Side-chain choices for a nanobody against a DUF1292 protein

How does a binder grip a surface that mixes greasy side chains with acidic ones and exposed backbone? It must cover the hydrocarbon closely while giving polar groups partners to replace the water they lose. That is the problem posed by this site on a DUF1292 domain-containing protein from Paenibacillaceae. All structures and binding effects here are computed predictions, and none is an experimental measurement.

Target sequence: MTFQYPQSAPKPASVLHEHFGREIELLTDDGVEQSYHIKQEFVWGDITYVALQSEAMKAEDEVEFMRVISEQDEIELESIVDEDEWEAVSEAYDDLQFVNDERP

Starting nanobody (VHH) sequence: QVQLVESGGALVQPGGSLRLSCAASGRTFGVHQVRWYRQAPGKEREWVAYILLSTGETLYEDSVKGRFTISRDDARNTVYLQMNSLKPEDTAVYYCAALQSGGYNIRRYWGQGTQVTVSS

This is the structural model for those sequences.
């Protein structure tokens, strides 16, 4: 068991937005650029997470979650391979959407 | 890695215009966005505008909307910032930055900056 559910609440962040704007492009191994819209950034348990959405994902109302490792002028994204972590991050993302919108 | 050189900064009167250039050289593969920033004396560097190189989409910080226009010349690997209706508060060192992707890594590379002074 590698993932520990944080006791603190997730908190919105803007690391990627401040440095890179609302969209980022990543290169596949084939050298093809894939664009993602940054749906939400947040810090949770001392880890920074991001929800990313490509145009194809938008059509299916899907997002991809990744960990963010940031330095002054460099961002590295890591896949979340632990399924329990991924599901917890997905739930935290959903909670932030309701709080941020305050619609209901 | 990509290298950037800004040019075109000058002293200009309020209401005047300038065009800044950001020329890219070196390894430009993977550069997907060019951004303009500025830093006024005693202040932190702030974002001004960007252009997405894949789509041509642009976005501007509110205080420069309608006055500044970002454009590009892909044949010359150069991005421009046309600045019209300049105000004293536009005085700053202007920097371009390129975002370059390699896999899941994105790096921001800076030019040296070019001084713009708007004085009454």
């Amino acid at each position: 068991m590698t993932f520990q559910y944080p006791q603190s609440a997730p908190k919105p962040a803007s690391v990627l937005h401040e440095h890179f704007g609302r969209e980022i492009e990543l290169l596949t191994d084939d050298g093809v650029e894939q664009s993602y819209h940054i749906k939400q950034e947040f810090v949770w348990g001392d880890i920074t997470y991001v929800a990313l959405q490509s145009e194809a994902m938008k059509a299916e109302d899907e997002v991809e979650f990744m960990r963010v490792i940031s330095e002054q002028d460099e961002i590295e994204l890591e896949s979340i391979v632990d399924e329990d972590e991924w599901e917890a991050v997905s739930e935290a993302y959903d909670d932030l959407q309701f709080v941020n919108d305050e619609r209901p | 890695q990509v290298q950037l050189v800004e040019s075109g900064g000058a002293l200009v009167q309020p209401g005047g215009s300038l065009r800044l250039s950001c020329a890219a050289s070196g390894r430009t593969f993977g550069v997907h966005q060019v951004r303009w920033y500025r830093q006024a004396p005693g202040k932190e560097r702030e974002w001004v505008a960007y252009i997405l190189l894949s789509t041509g989409e642009t976005l501007y910080e509110d205080s420069v909307k309608g006055r500044f226009t970002i454009s590009r010349d892909d044949a010359r690997n150069t991005v421009y910032l046309q600045m019209n209706s300049l105000k004293p508060e536009d005085t700053a060192v202007y920097y371009c930055a390129a975002l370059q992707s390699g896999g899941y890594n994105i790096r921001r590379y800076w030019g040296q900056g070019t001084q713009v002074t708007v004085s009454s």

Numbering runs sequentially along each chain and follows no antibody scheme. Each mutant makes one swap in the running best, which is initially the starting nanobody.

1. Up, down or flat: where does L99Y send binding? Prediction: Down. L99, in the binder's CDR3 loop, rests against target F20. The tyrosine mutant cannot be placed with confidence, so its contacts are unknown, though the larger ring may crowd this spot.

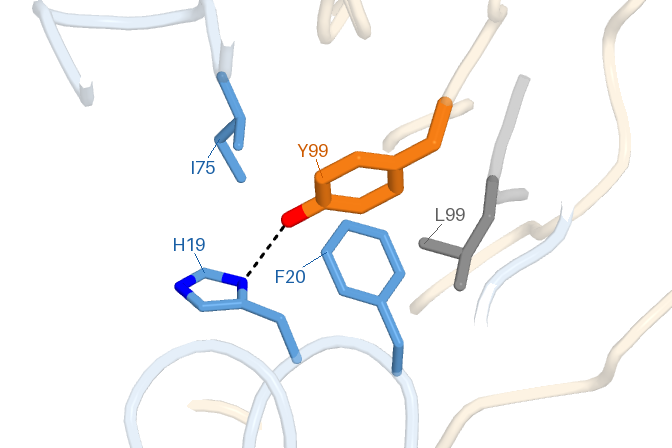
L99Y near target H19, F20 and I75, with the old side chain gray, the new one orange and target residues blue. Dashes in these pictures mark polar contacts in a single prediction; the text follows the consensus of the predictions, so the two can differ.

2. Is complex formation favoured or disfavoured by I106Y? Prediction: Strongly disfavoured. In CDR3, I106 nestles among target F20, I24 and L26 while its backbone hydrogen-bonds to that of target I75. No reliable arrangement emerges for tyrosine, whose long, polar-tipped ring plausibly fits this greasy patch poorly.

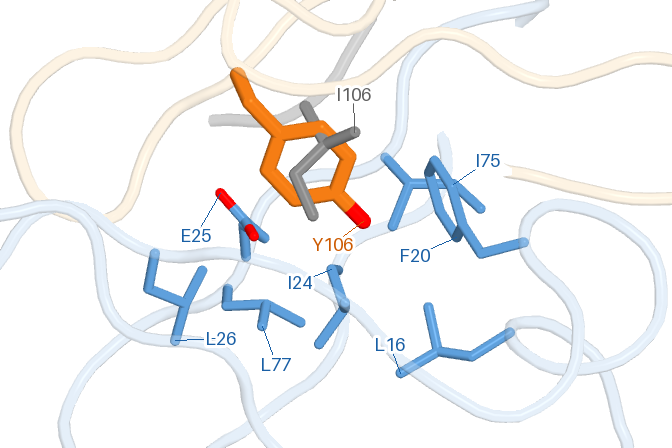
I106Y among target F20, I24, L26 and I75.

3. Does G102S gain or lose affinity relative to the running best? Prediction: It gains affinity, and the swap is carried forward. Glycine and serine at this CDR3 position both merely graze target L27, so contacts do not explain the gain. Serine may help by limiting the loop's flexibility.

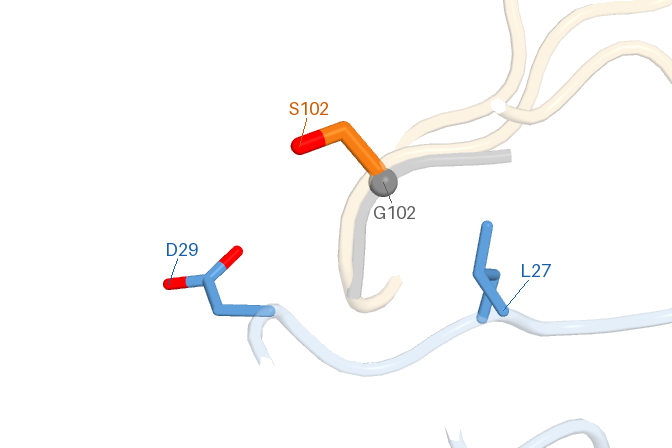
G102S near target L27 and D29.

4. Can anyone tell me whether I106L improves affinity? Prediction: No, affinity drops sharply. Isoleucine lies against target F20 and L26, whereas the leucine mutant has no dependable placement. The two side chains share size and greasiness but branch at different carbons, which suggests that shape matters here.

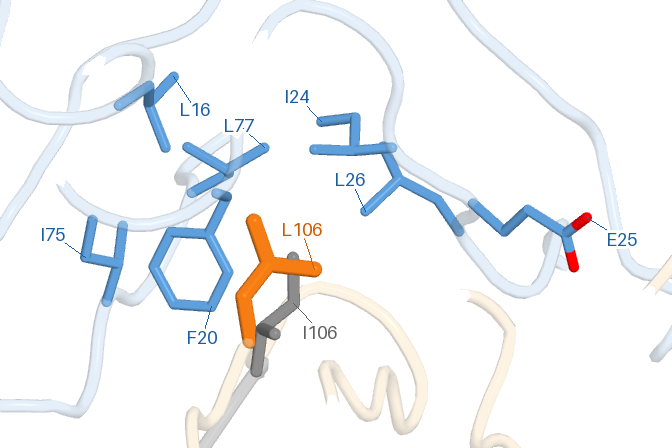
I106L among target F20, I24, L26 and I75.

5. What does R108K do to affinity? Prediction: Lowers it. In CDR3, R108 forms a salt bridge with target D73 and a hydrogen bond to the backbone of target Q72. Lysine keeps the charge but loses both links, instead bonding to the backbone of target H19 and touching F20. Positive charge alone is apparently not enough.

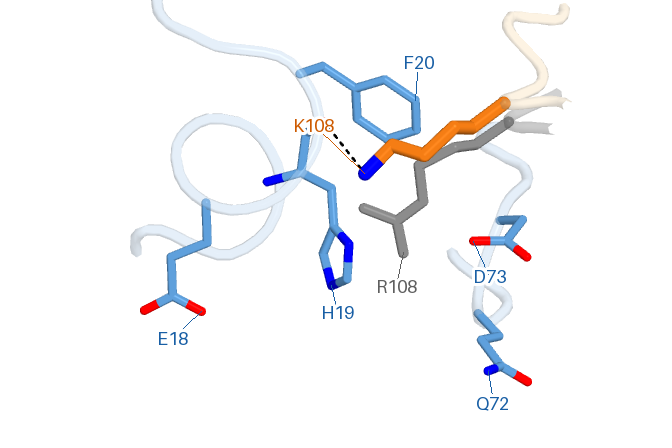
R108K beside target H19, F20, Q72 and D73.

6. Is binding up, down or flat with R35L? Prediction: Down. From CDR1, R35 hydrogen-bonds to the backbone of target H19 and F20, at the end of a helix, and leans on F20. The mutant's placement is uncertain, but a leucine side chain cannot donate those bonds, a likely source of the loss.

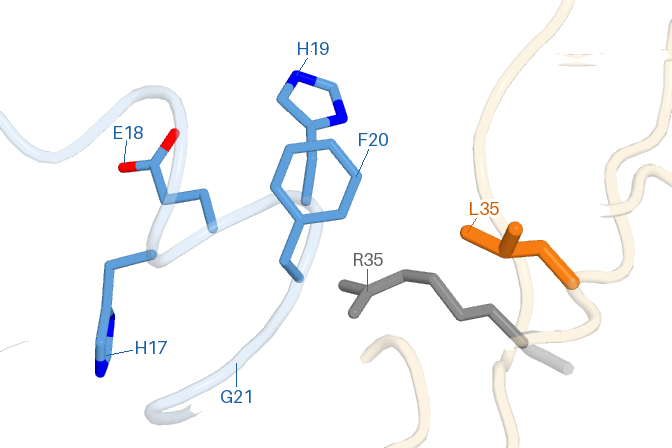
R35L beside target H19, F20 and G21.

7. Does Y104F favour or disfavour the complex? Prediction: It disfavours it. Either ring at this CDR3 position covers target L26, M66 and L77, and the backbone bond to L77 persists. Only a hydroxyl is removed, and the contacts leave the drop unexplained.

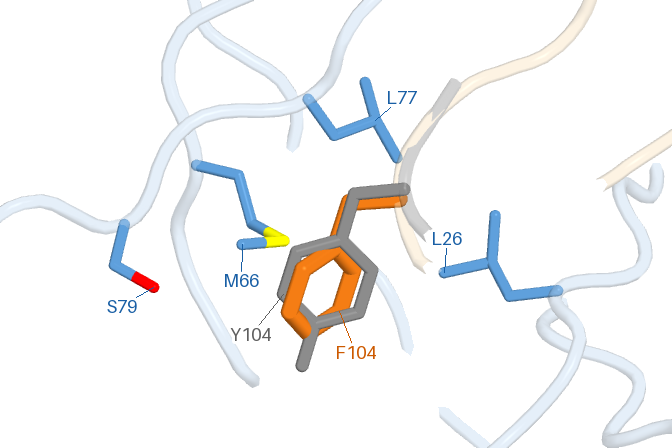
Y104F near target L26, M66, L77 and S79.

8. Would you say H32W loses or gains affinity? Prediction: It gains affinity, and joins G102S in the running best. Histidine at this CDR1 position touches only target E25, while tryptophan spreads across E23, I24 and E25. The broader ring probably helps by covering more of that target strand.

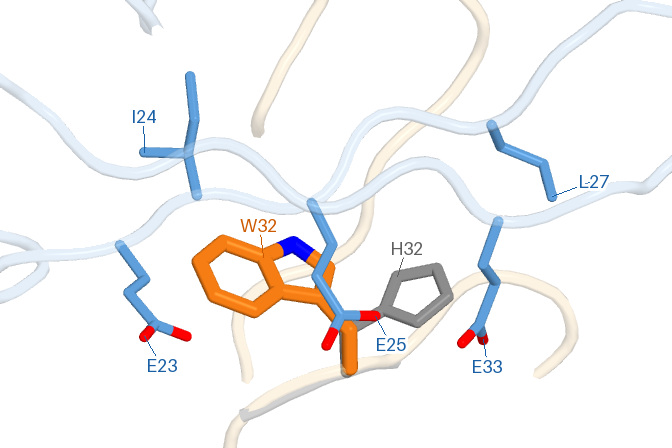
H32W alongside target E23, I24 and E25.

9. Does G30L improve the binder's affinity? Prediction: No, affinity drops. G30 in CDR1 has no lasting contact with the target. Leucine only brushes target L27, and the binder's neighbouring F29 loses its packing against that residue, which looks like a poor trade.

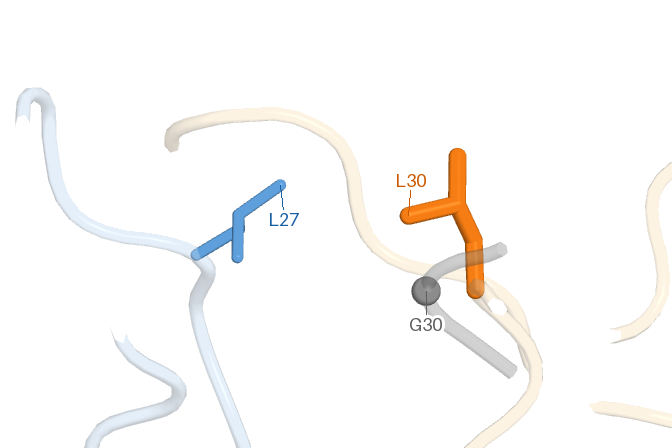
G30L near target L27.

10. What happens to affinity with G30K? Prediction: It falls. Unlike glycine, lysine settles against target L27, but binder F29 again loses its contact there. Two chemically different side chains share this side effect, suggesting that glycine allows the room or backbone shape that F29 needs.

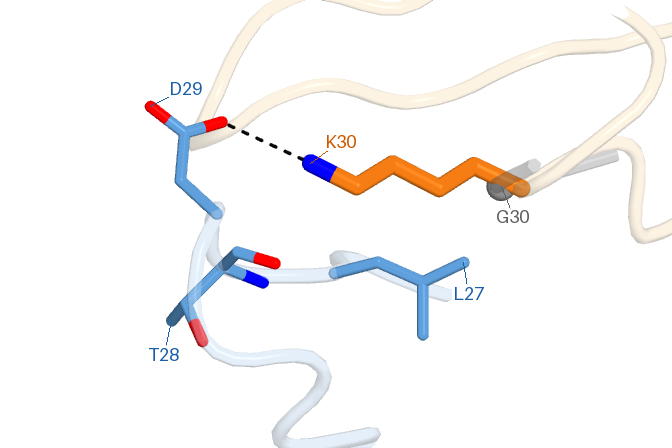
G30K near target L27, T28 and D29.

11. Up, down or flat: how does R35L affect binding now that the binder carries W32? Prediction: Down. Leucine makes only glancing contact with target H19, replacing arginine's packing on F20 and its bonds to the H19 and F20 backbone. This supports the idea that the helix end wants a long hydrogen-bond donor.

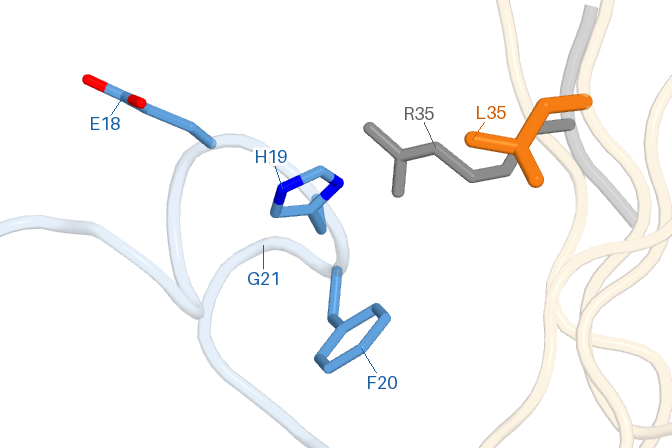
R35L beside target E18, H19, F20 and G21.

12. Is the complex favoured or disfavoured by I106H? Prediction: Strongly disfavoured. Histidine keeps contact with target F20, I24 and I75 and adds a bond to the E25 backbone, but gives up L26. Elsewhere, binder W32 and R107 gain packing, while binder F29 lets go of target L27 and binder N105 of target E74. The new contacts seem unable to repay the cost of a polar ring in a hydrophobic patch.

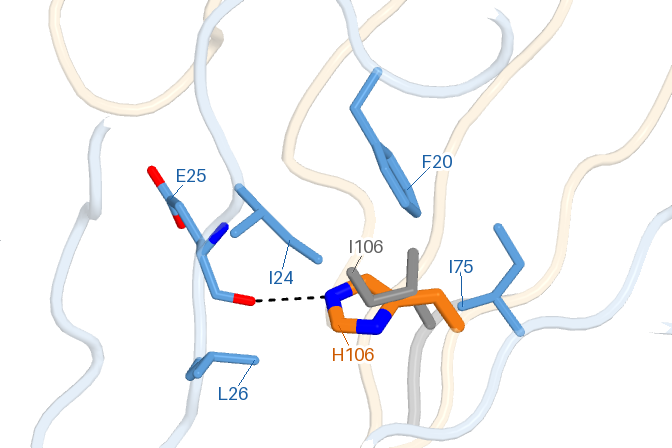
I106H among target F20, I24, E25, L26 and I75.

13. Could you tell me whether R107G loses or gains affinity? Prediction: It loses a great deal. The CDR3 arginine forms a salt bridge with target E74, whereas glycine scarcely reaches D73 or E74. Binder N105 also loses its hold on target E74, and binder R108 its bond to target Q72. Both the missing charge pair and a looser loop may contribute.

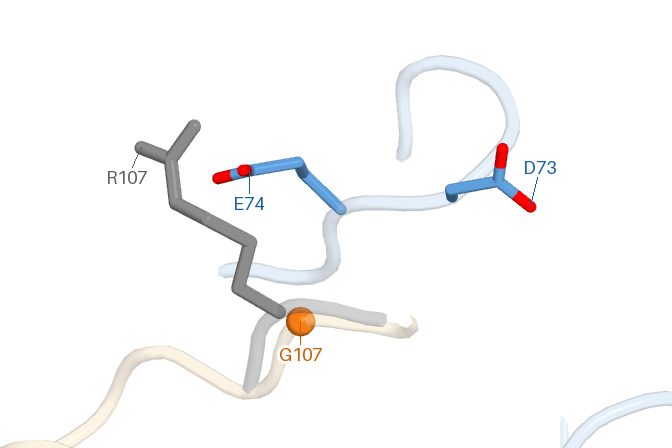
R107G beside target D73 and E74.

14. Who can say whether L99A improves affinity? Prediction: Yes, affinity improves, and the swap enters the running best. Alanine still touches target F20, as leucine does, and binder W32 now reaches F20 too. A smaller residue plausibly lets its neighbours close in, which also fits the loss with bulky tyrosine.

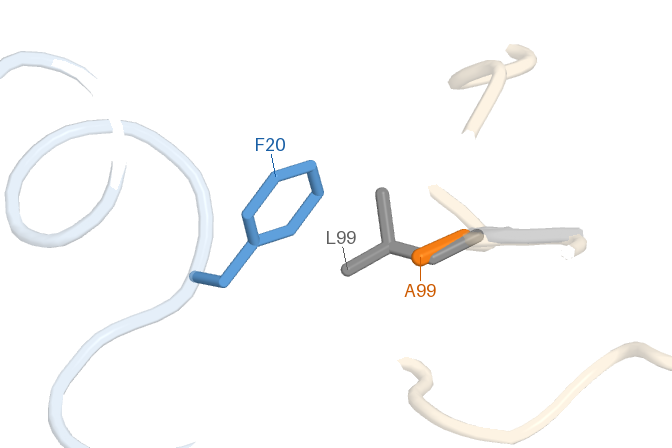
L99A beside target F20.

15. What does R108H do to affinity? Prediction: Lowers it. Histidine stays against target H19 and F20 and keeps the backbone bond to D73, but lacks arginine's salt bridge to D73 and hydrogen bond to H19. The binder's framework residue W110 also loses its bond to target D73, which may add to the cost.

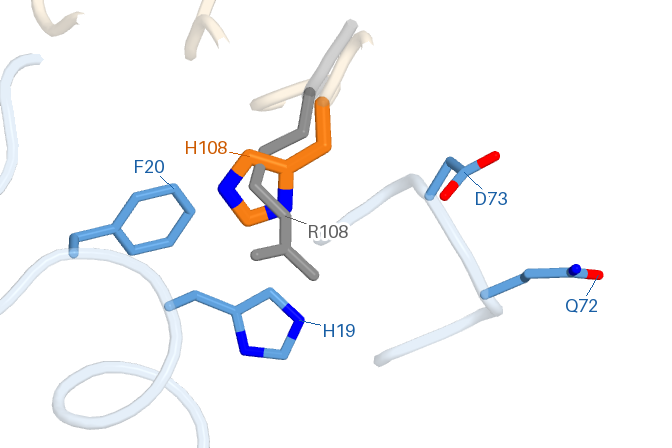
R108H beside target H19, F20, Q72 and D73.

16. Does R108T leave binding up, down or flat? Prediction: About flat, and the running best keeps arginine. Of arginine's contacts, threonine retains only the backbone bond to target D73, so the salt bridge appears dispensable. Contacts do not explain why it fares better than lysine or histidine. Perhaps its beta-branched side chain suits an extended backbone.

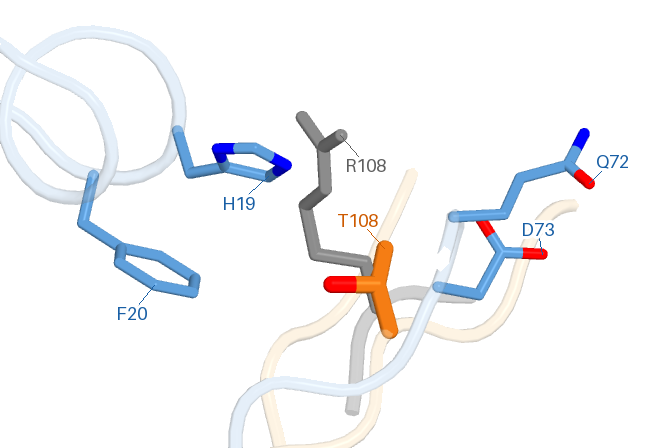
R108T beside target H19, F20, Q72 and D73.

17. Is complex formation favoured or disfavoured by R108G? Prediction: Strongly disfavoured. Like threonine, glycine keeps only the backbone bond to target D73, but here binder W110 loses its bond to D73 as well. The contrast suggests that this position helps by steadying the backbone and its neighbours, which flexible glycine does poorly.

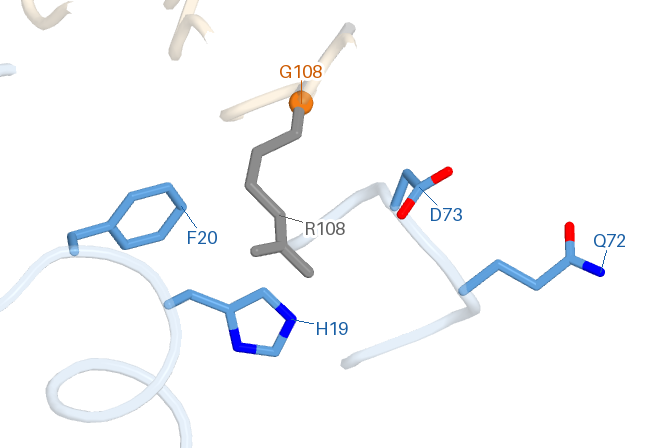
R108G beside target H19, F20, Q72 and D73.

18. Does Y104H lose or gain affinity against the running best? Prediction: Neither to any real extent, so tyrosine stays. Histidine covers the same target residues, L26, M66 and L77, and adds a further hydrogen bond to the L77 backbone. That bond may offset the cost of a smaller, more polar ring.

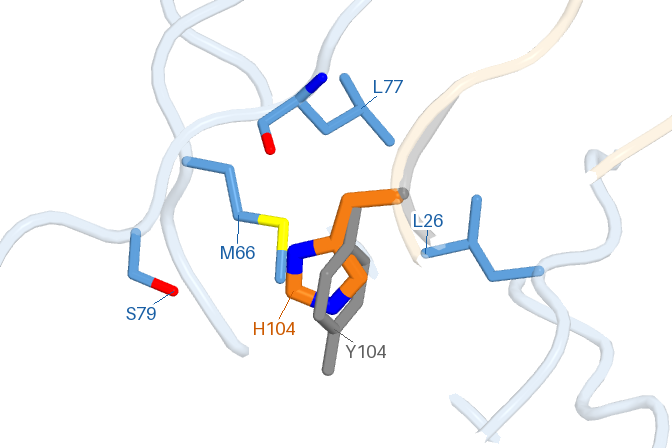
Y104H near target L26, M66, L77 and S79.

19. Can you tell me whether Y104F improves affinity in a binder that now carries W32 and A99? Prediction: No, affinity is about steady, and tyrosine is kept. Packing on target L26, M66 and L77 is unchanged, as is the backbone bond. The earlier loss with this swap does not recur, so any benefit of the hydroxyl seems to depend on context.

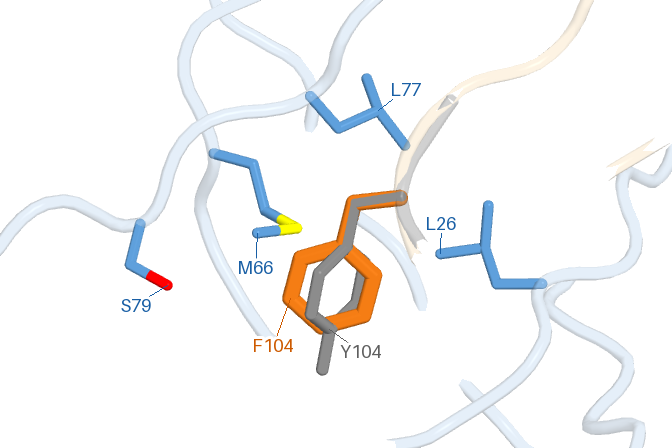
Y104F near target L26, M66, L77 and S79.

The overall best is G102S/H32W/L99A. It is predicted to bind far better than the start, and its interface is modelled with confidence.

Final sequence: QVQLVESGGALVQPGGSLRLSCAASGRTFGVWQVRWYRQAPGKEREWVAYILLSTGETLYEDSVKGRFTISRDDARNTVYLQMNSLKPEDTAVYYCAAAQSSGYNIRRYWGQGTQVTVSS

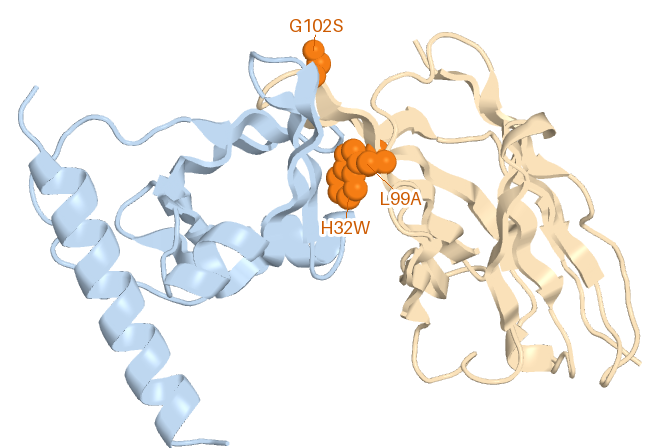
The whole final complex, with the target pale blue, the binder pale orange and the side chains that differ from the start as orange spheres.

So what does this target want? The predictions favour a CDR3 that pairs backbone to backbone with it, through binder positions 103, 104, 106 and 108 against target L27, L77, I75 and D73. Along that loop they favour isoleucine at 106, fitted to target F20, I24 and L26, and arginine at 107, paired with target E74. Position 104 accepts more than one aromatic ring over target L26, M66 and L77, though neither alternative beats tyrosine. Position 108 takes arginine or threonine.

Around that core, the predictions favour arginine at binder position 35 to bond with the target's helix end, a broad tryptophan at 32 over the target strand, a small alanine at 99 beside target F20, and serine over glycine at 102. They argue most strongly against leucine, tyrosine or histidine at 106 and glycine at 107 or 108. They also discourage lysine or histidine at 108, bulk at 99, leucine at 35, and a long side chain in place of the binder's G30.